The site on the target, the enamine deaminase RidA from Actinomycetes, posed a problem of mixed chemistry. Its helices and loops exposed many carboxylates among small alanines and glycines, so a binder had to cover shallow surface while compensating charged groups for the water they lost.

Target sequence: MYLAGQCPVAADGSVAEGVLPQVDQVVANTAAALEFAGAEPADVVRTVVYVVTADRAVLSEVWDRLTGSEIGEAFTSASTLVGVAQLGFEGQLVELDVTAALD

Starting antibody Fv: VH: EVQLVESGGGLVQPGGSLRLSCAASGFTLSSYRMHWVRQAPGKGLEWVGAIYPLVDDTNYADSVKGRFTISADTSKNTAYLQMNSLRAEDTAVYYCARSDPLLRGPALDYWGQGTLVTVSS VL: DIQMTQSPSSLSASVGDRVTITCRASQVIRNSFAWYQQKPGKAPKLLIYAVDNLESGVPSRFSGSGSGTDFTLTISSLQPEDFATYYCQQKRLSLWTFGQGTKVEIK

Structure prediction before any mutation:
Amino acid sequence: MYLAGQCPVAADGSVAEGVLPQVDQVVANTAAALEFAGAEPADVVRTVVYVVTADRAVLSEVWDRLTGSEIGEAFTSASTLVGVAQLGFEGQLVELDVTAALD
Amino acid sequence: EVQLVESGGGLVQPGGSLRLSCAASGFTLSSYRMHWVRQAPGKGLEWVGAIYPLVDDTNYADSVKGRFTISADTSKNTAYLQMNSLRAEDTAVYYCARSDPLLRGPALDYWGQGTLVTVSS
Amino acid sequence: DIQMTQSPSSLSASVGDRVTITCRASQVIRNSFAWYQQKPGKAPKLLIYAVDNLESGVPSRFSGSGSGTDFTLTISSLQPEDFATYYCQQKRLSLWTFGQGTKVEIK
Repeated sequence: MYLAGQCPVAADGSVAEGVLPQVDQVVANTAAALEFAGAEPADVVRTVVYVVTADRAVLSEVWDRLTGSEIGEAFTSASTLVGVAQLGFEGQLVELDVTAALD
Repeated sequence: EVQLVESGGGLVQPGGSLRLSCAASGFTLSSYRMHWVRQAPGKGLEWVGAIYPLVDDTNYADSVKGRFTISADTSKNTAYLQMNSLRAEDTAVYYCARSDPLLRGPALDYWGQGTLVTVSS
Repeated sequence: DIQMTQSPSSLSASVGDRVTITCRASQVIRNSFAWYQQKPGKAPKLLIYAVDNLESGVPSRFSGSGSGTDFTLTISSLQPEDFATYYCQQKRLSLWTFGQGTKVEIK
């Protein structure tokens, strides 16, 4: 099962300023999407983390925030962490692709 | 200082309705999961349900699904439990509690002191 | 639904005793497992989260362990303030479940 790319958009349509607040929103959105699909973070077999940055220190901060979160077990799977020039939506600094294995 | 204060408990007849409130202070309610947990007199703890306002996600125990609704008003930093079609077995002390979704293996780190609901004819 | 079974239902112990309480889940649990203490007339208090992490302010005589379906709370040297009821709790698929409780009484 593949989840659509998880963007940092809140239920009210807003996007927080700054990369770490956006990571927290992506965590919340991903947890809800996994729940809807009947999956746990431990069922995740692949992640791709996209961050709008040229700075490896920012990549490390994002990774630490994700792995410490309630979905952190998803990142014990095959994972890619990459800096990119832009993401598709104005103000967007982070996006998460998730693939989960369901029984 | 993190505080949770429940209110709205009381005596209600079977089939009746009651709304409980959980006023939060010391943290932004929309950033946490807010839970209701009940304890019947002399019995153990029973999870009732939760809301995560950031993503507008609610979950309920099977025993209350369809009868209870959890909501939040982020402008008042308050969560609510609307209880309909009440039964005698719903008699309990109702606690609100929170969990931090930014922690791996989250648990209920802060609890209110509870409000008593008595369902009796 | 996951069922949580605590053992024993109650126990009597003396100050200074080592106490162990077990909790068995009907299915495998990962990191979402916690222990709570409740004294009469009071709200529950978090002791241990994520299986083995002590909550801030909890004395080091408390410890948690376990994996899979079997989990243990240990009090290495029971103190007078530890006489209470203890609950295990798990979360899976956004459903939260408590065990039935274990009452620790003075002998």

Every binding outcome here was a prediction from a modelled interface, with the structures likewise computed rather than measured. Numbering ran sequentially along each chain, not by an antibody scheme. Each mutant was built on and compared with the reference, the best design up to that point.

## Mutant 1: heavy-chain Y52T, L54F and L103F

In the starting heavy chain, Tyr52 rested on target Ala28, Leu54 lay against Gln25 and Ala28, and Leu103 grazed Gly68, Ser69 and Glu70. Together, Y52T, L54F and L103F made predicted binding far worse. No reliable pose emerged, and no single substitution could be blamed.

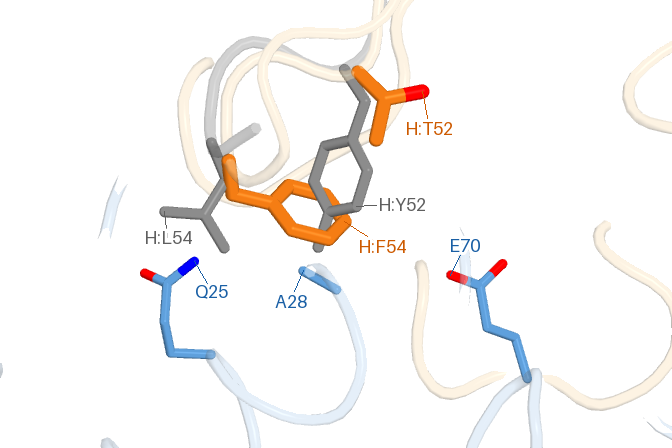
Heavy-chain Y52T and L54F, laid onto the reference pose near target Gln25, Ala28 and Glu70, with old side chains gray, new ones orange and target residues blue. Here and below, any dashes link polar atoms that lie close in one sampled model; the discussion ignores those that don't recur across predictions.

## Mutant 2: heavy-chain R104Y

Heavy-chain Arg104 hydrogen-bonded to the backbones of target Gly68 and Gly72 and lay against the latter. The computed verdict on R104Y was sharply reduced binding. The model found no convincing pose. A rigid, neutral ring probably suited this spot beside Glu70 and Glu73 less than a flexible cation.

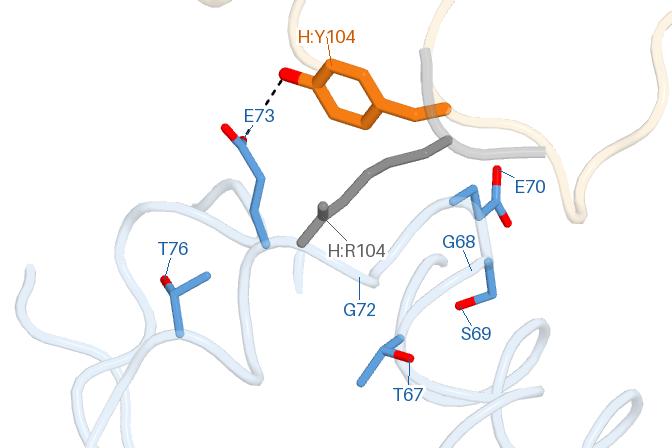
Heavy-chain R104Y near target Gly68, Glu70, Gly72 and Glu73.

## Mutant 3: heavy-chain L103R

Heavy-chain Leu103 only brushed target Gly68, Ser69 and Glu70. Computed against the reference, L103R came out positive for binding and was carried forward. Arg103 touched the same residues just as lightly, so contacts did not explain the gain. Longer-range attraction to the acidic surface was one possibility.

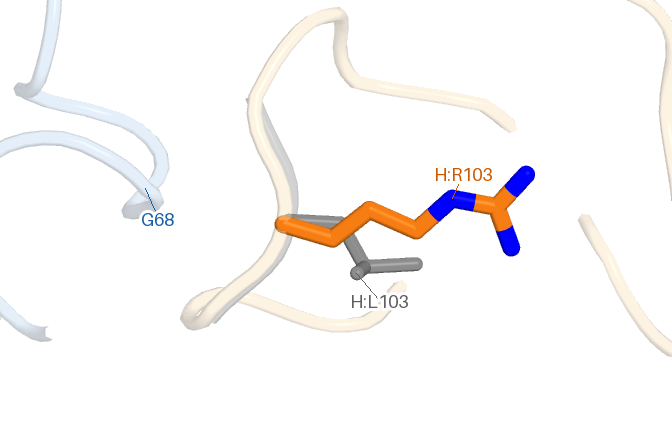
Heavy-chain L103R beside target Gly68.

## Mutant 4: heavy-chain V55H

Heavy-chain Val55 nestled against target Ala28 and Asn29. V55H greatly weakened predicted affinity. The complex could not be modelled with confidence, perhaps because the larger, polar imidazole did not fit so close to the helix.

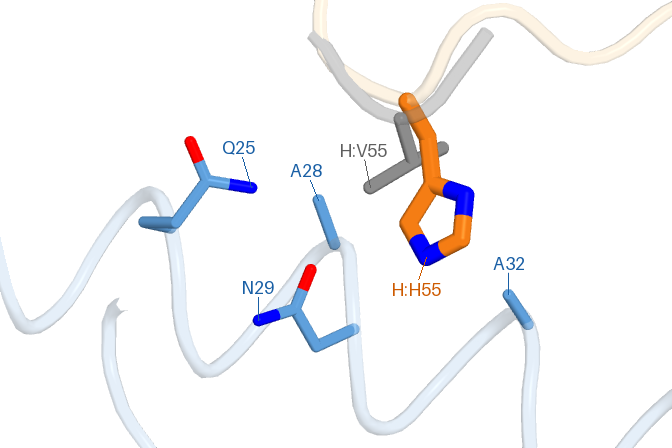
Heavy-chain V55H near target Gln25, Ala28, Asn29 and Ala32.

## Mutant 5: light-chain L93G

Light-chain Leu93 covered target Gly38, Ala39 and Glu40, with a backbone hydrogen bond to Glu40. Set against the reference, L93G proved inferior in modelled binding. Glycine kept the bond but lost the packing, while heavy-chain Asn59 and light-chain Ser94 lost hydrogen bonds to target Glu35. The leucine apparently steadied this edge of the interface.

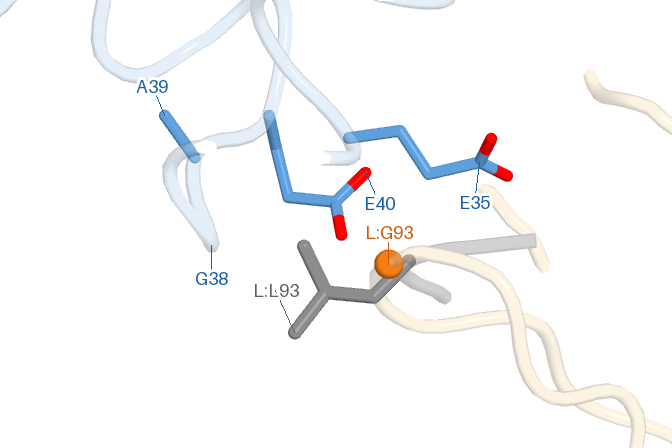
Light-chain L93G near target Glu35, Gly38, Ala39 and Glu40.

## Mutant 6: heavy-chain D57Q

Heavy-chain Asp57 sat close to the like-charged target Glu35. With D57Q, the antibody was predicted to bind about as before, and the reference stood. Gln57 hydrogen-bonded to Glu35, but trading the repulsion for a neutral contact seemed insufficient.

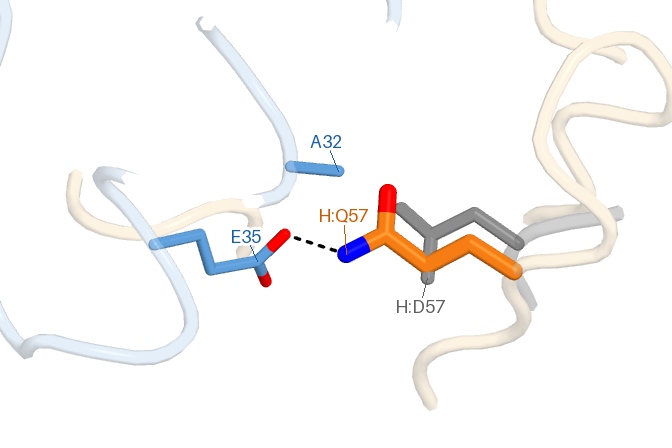
Heavy-chain D57Q near target Ala32 and Glu35.

## Mutant 7: heavy-chain D57R

D57R replaced the same heavy-chain aspartate facing target Glu35. The predicted verdict was improved binding, and this mutant became the reference. Arg57 formed a salt bridge with Glu35. Since glutamine had made little difference, the opposite charge probably mattered more than relief of the repulsion alone.

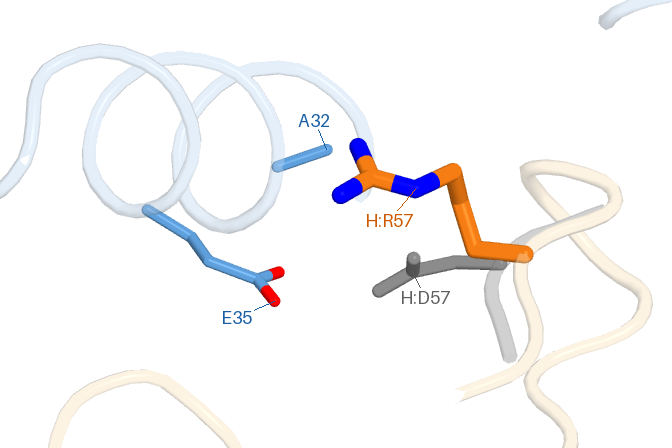
Heavy-chain D57R near target Ala32 and Glu35.

## Mutant 8: heavy-chain P101K

Heavy-chain Pro101 leaned on target Glu70 and shared a backbone-to-backbone hydrogen bond with it. The computed outcome of P101K was negative for binding. Lys101 kept that bond and gained a salt bridge with target Asp24. However, heavy-chain Leu102 left Asp24, and Arg103 and Arg104 lost backbone bonds to the target. Proline's ring may have held CDR-H3 in shape.

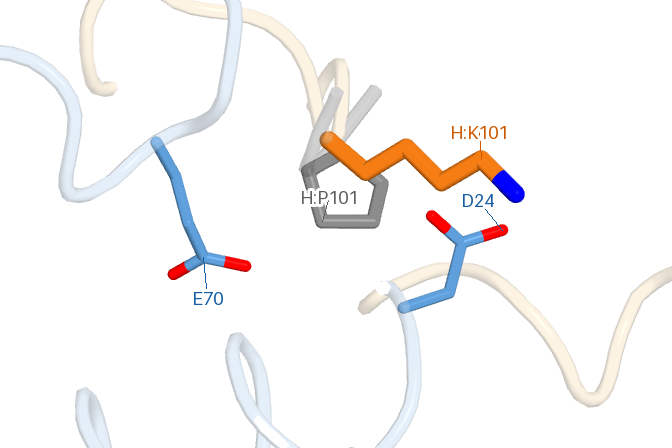
Heavy-chain P101K near target Asp24 and Glu70.

## Mutant 9: heavy-chain L54T

Heavy-chain Leu54 lay on target Gln25 and Ala28, with a backbone hydrogen bond to Gln25. L54T improved predicted affinity and was kept. Thr54 gave up Ala28 but packed against and hydrogen-bonded to Gln25, adding a backbone-to-backbone bond with target Ala11. Heavy-chain Arg57 also settled onto target Ala32. The smaller, polar residue likely let CDR-H2 sit closer.

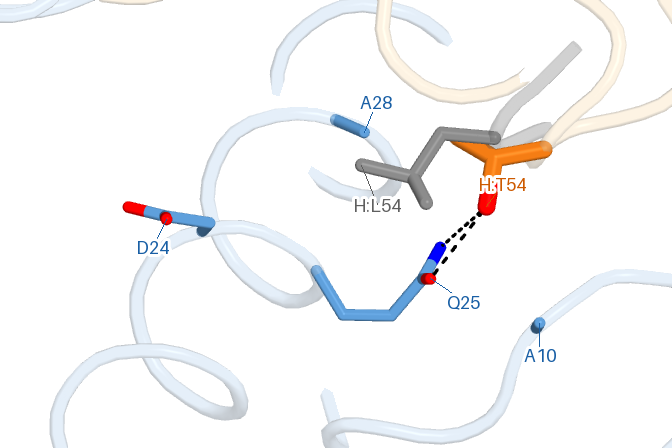
Heavy-chain L54T near target Ala10, Asp24, Gln25 and Ala28.

## Mutant 10: heavy-chain T54L, P101K and L102Y

In the heavy chain, Thr54 engaged target Ala11 and Gln25, Pro101 held Glu70, and Leu102 touched Asp24. Combining T54L, P101K and L102Y gave modelled binding far inferior to the reference. Leu54 lost the Ala11 bond, Lys101 paired with Asp24, and Tyr102 hydrogen-bonded to Asp24 and Arg65. Earlier comparisons cast suspicion on the first two substitutions and left the tyrosine's effect unknown.

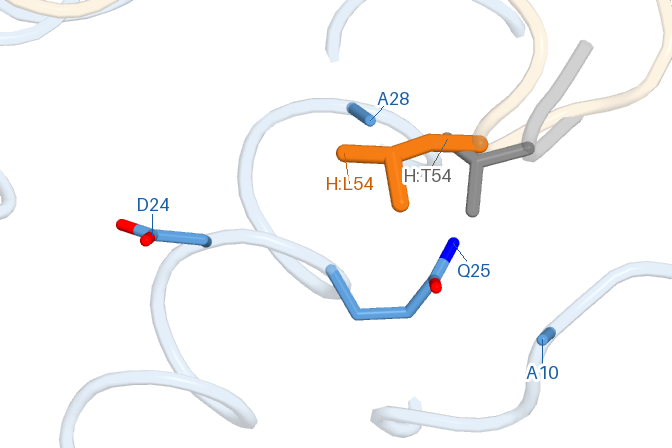
Heavy-chain T54L, one of this mutant's substitutions, near target Ala10, Asp24, Gln25 and Ala28.

## Mutant 11: heavy-chain P101K

P101K was tried alone on the Thr54 reference, where heavy-chain Pro101 still packed against and bonded to target Glu70. It made predicted binding much worse. This time no dependable pose was found, again consistent with a loop that relied on proline's rigidity.

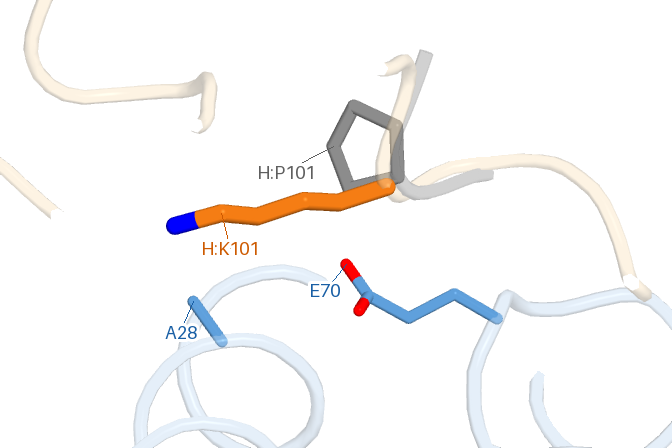
Heavy-chain P101K near target Ala28 and Glu70.

## Mutant 12: heavy-chain L102I

Heavy-chain Leu102 rested on target Asp24. The computed verdict on L102I was essentially unchanged binding, and leucine stayed. Ile102 also reached target Arg65, while heavy-chain Arg57 slipped off Ala32. Neither isomer could hydrogen-bond through its side chain, which may explain the tie.

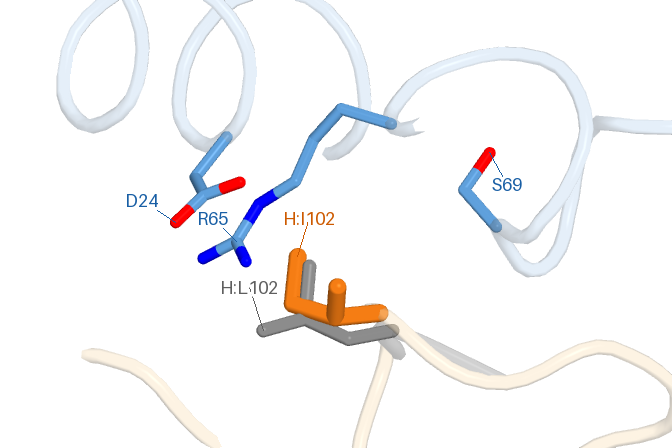
Heavy-chain L102I near target Asp24, Arg65 and Ser69.

## Mutant 13: heavy-chain R104K

Heavy-chain Arg104 now lay against target Gly68, joined to it by a backbone hydrogen bond. Computed against the reference, R104K was about flat for binding and was not adopted. Lys104 kept the packing without the bond. Given the tyrosine result, a flexible positive side chain seemed to matter more than guanidinium itself.

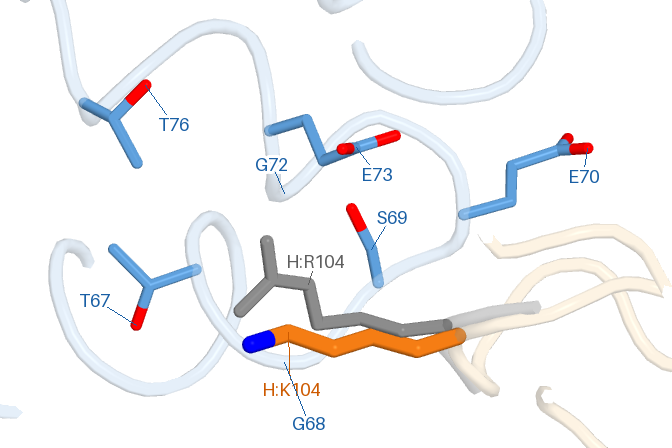
Heavy-chain R104K near target Thr67, Gly68, Glu70 and Glu73.

## Mutant 14: heavy-chain Y52K, light-chain L93G and S94G

Heavy-chain Tyr52 contacted target Ala28, light-chain Leu93 covered Gly38 through Glu40, and light-chain Ser94 skimmed Glu35. Y52K, L93G and S94G together severely weakened predicted affinity. No trustworthy pose remained. L93G had already been unfavorable alone, but the shares of the other two could not be separated.

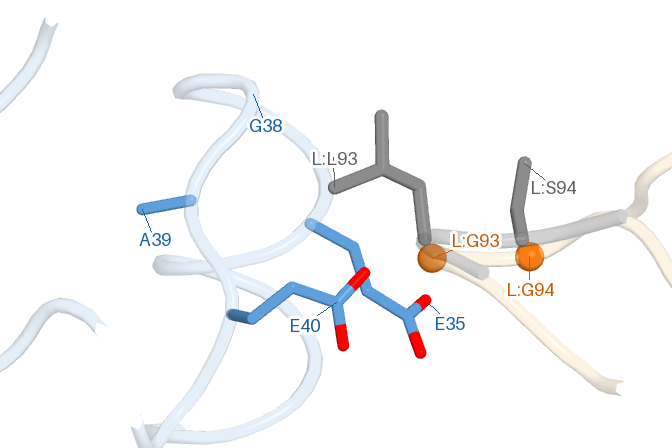
Light-chain L93G and S94G, laid onto the reference pose near target Glu35, Gly38, Ala39 and Glu40.

## Mutant 15: heavy-chain Y52A

Y52A removed the heavy-chain ring that lay on target Ala28. Its modelled binding was far inferior to that of the reference. Ala52 made no lasting target contact, heavy-chain Arg33 lost a salt bridge with Glu35, and Arg103 and Arg104 lost contacts with Glu70 and Gly68. The tyrosine probably supported the neighboring loops as well as touching the helix.

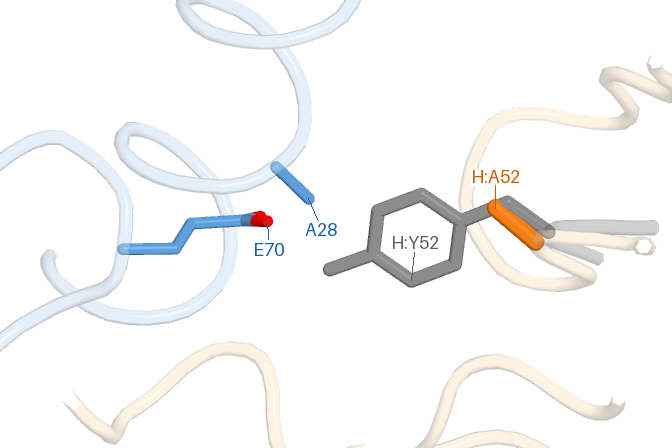
Heavy-chain Y52A near target Ala28 and Glu70.

## Mutant 16: heavy-chain S99N, D100N and L102Y

Heavy-chain Ser99 and Asp100 had no persistent target contacts, while Leu102 touched Asp24. S99N, D100N and L102Y together were predicted to make the antibody bind better, and all were carried forward.

Neither asparagine held a steady contact, but Tyr102 packed against and hydrogen-bonded to target Asp24 and Arg65. Heavy-chain Tyr52 gained a bond to Glu70, Arg104 shifted from Gly68 to the Thr67 backbone, and light-chain Arg30 paired with Asp43. The tyrosine's polar contacts and the removal of a negative charge were both plausible causes, but neither was isolated.

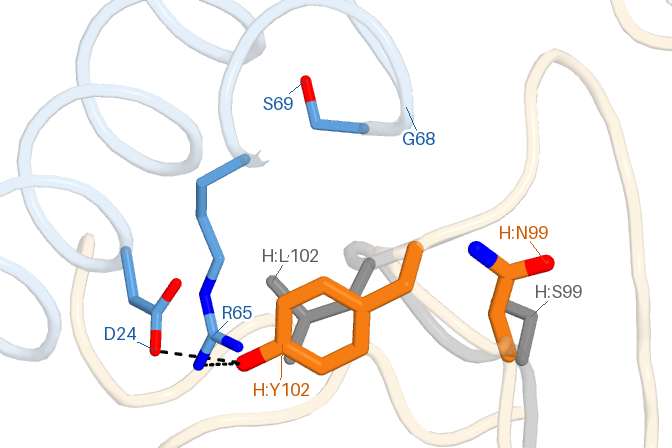
Heavy-chain L102Y and S99N near target Asp24, Arg65, Gly68 and Ser69.

## Mutant 17: heavy-chain T54L

Heavy-chain Thr54 still hydrogen-bonded to target Ala11 and Gln25. The computed verdict on T54L was greatly reduced binding. Leu54 regained Ala28 but lost the Ala11 bond, and heavy-chain Arg57 left Ala32. New hydrogen bonds elsewhere did not compensate, supporting the inference that threonine seated this loop better.

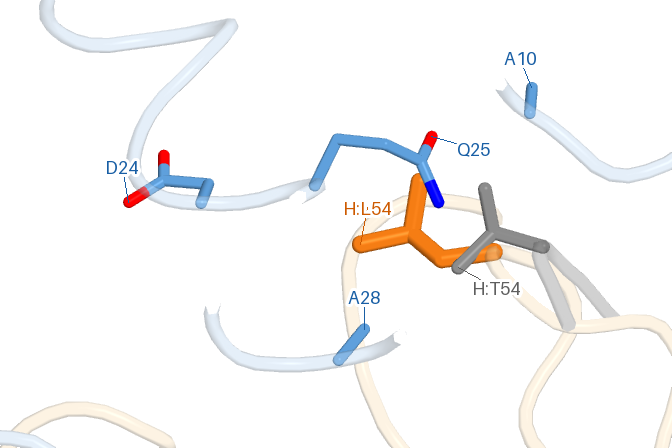
Heavy-chain T54L near target Ala10, Asp24, Gln25 and Ala28.

## The resulting design

Mutant 16 was the best overall, with a confidently modelled interface and predicted binding far better than at the start. It carried heavy-chain L54T, D57R, S99N, D100N, L102Y and L103R.

Final sequence: VH: EVQLVESGGGLVQPGGSLRLSCAASGFTLSSYRMHWVRQAPGKGLEWVGAIYPTVDRTNYADSVKGRFTISADTSKNTAYLQMNSLRAEDTAVYYCARNNPYRRGPALDYWGQGTLVTVSS VL: DIQMTQSPSSLSASVGDRVTITCRASQVIRNSFAWYQQKPGKAPKLLIYAVDNLESGVPSRFSGSGSGTDFTLTISSLQPEDFATYYCQQKRLSLWTFGQGTKVEIK

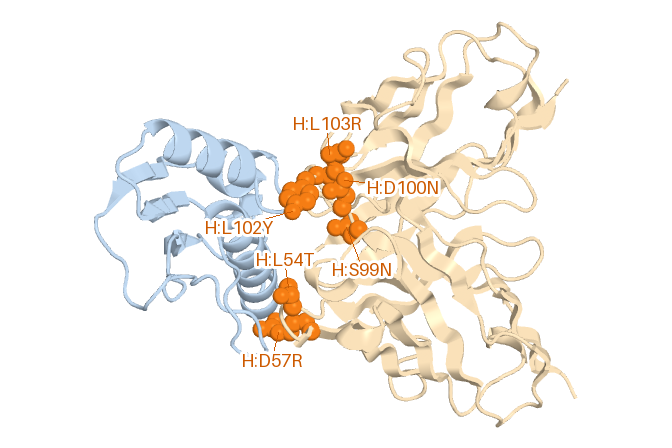
The whole final complex, with the target pale blue, the binder pale orange and side chains that differ from the start as orange spheres.

## What the target wanted

The predictions favored positive charge facing the target's carboxylates. In the final model, heavy-chain Arg33 paired with Glu35 and Glu70, and Arg104 with Glu73, while light-chain Arg30 met Asp43 and Lys91 met Glu35. Arginine was also preferred at heavy-chain 103 and 57, although Arg57 ended up against Ala32 rather than Glu35. Lysine was tolerated at 104.

Shape counted too. The favored heavy chain had an aromatic Tyr52 and a compact Val55 over target Ala28, a small, polar Thr54 by Ala11 and Gln25, and a rigid Pro101 at Glu70. Light-chain Leu93 supplied nonpolar cover for Gly38 through Glu40. Heavy-chain Tyr102 bridged Asp24 and Arg65, though it was favored only alongside Asn99 and Asn100.

The predictions argued against stripping the side chain from heavy-chain 52 or light-chain 93, and against leucine at heavy-chain 54, histidine at 55 or tyrosine at 104. They also disfavored trading Pro101 for lysine, even when that bought a salt bridge.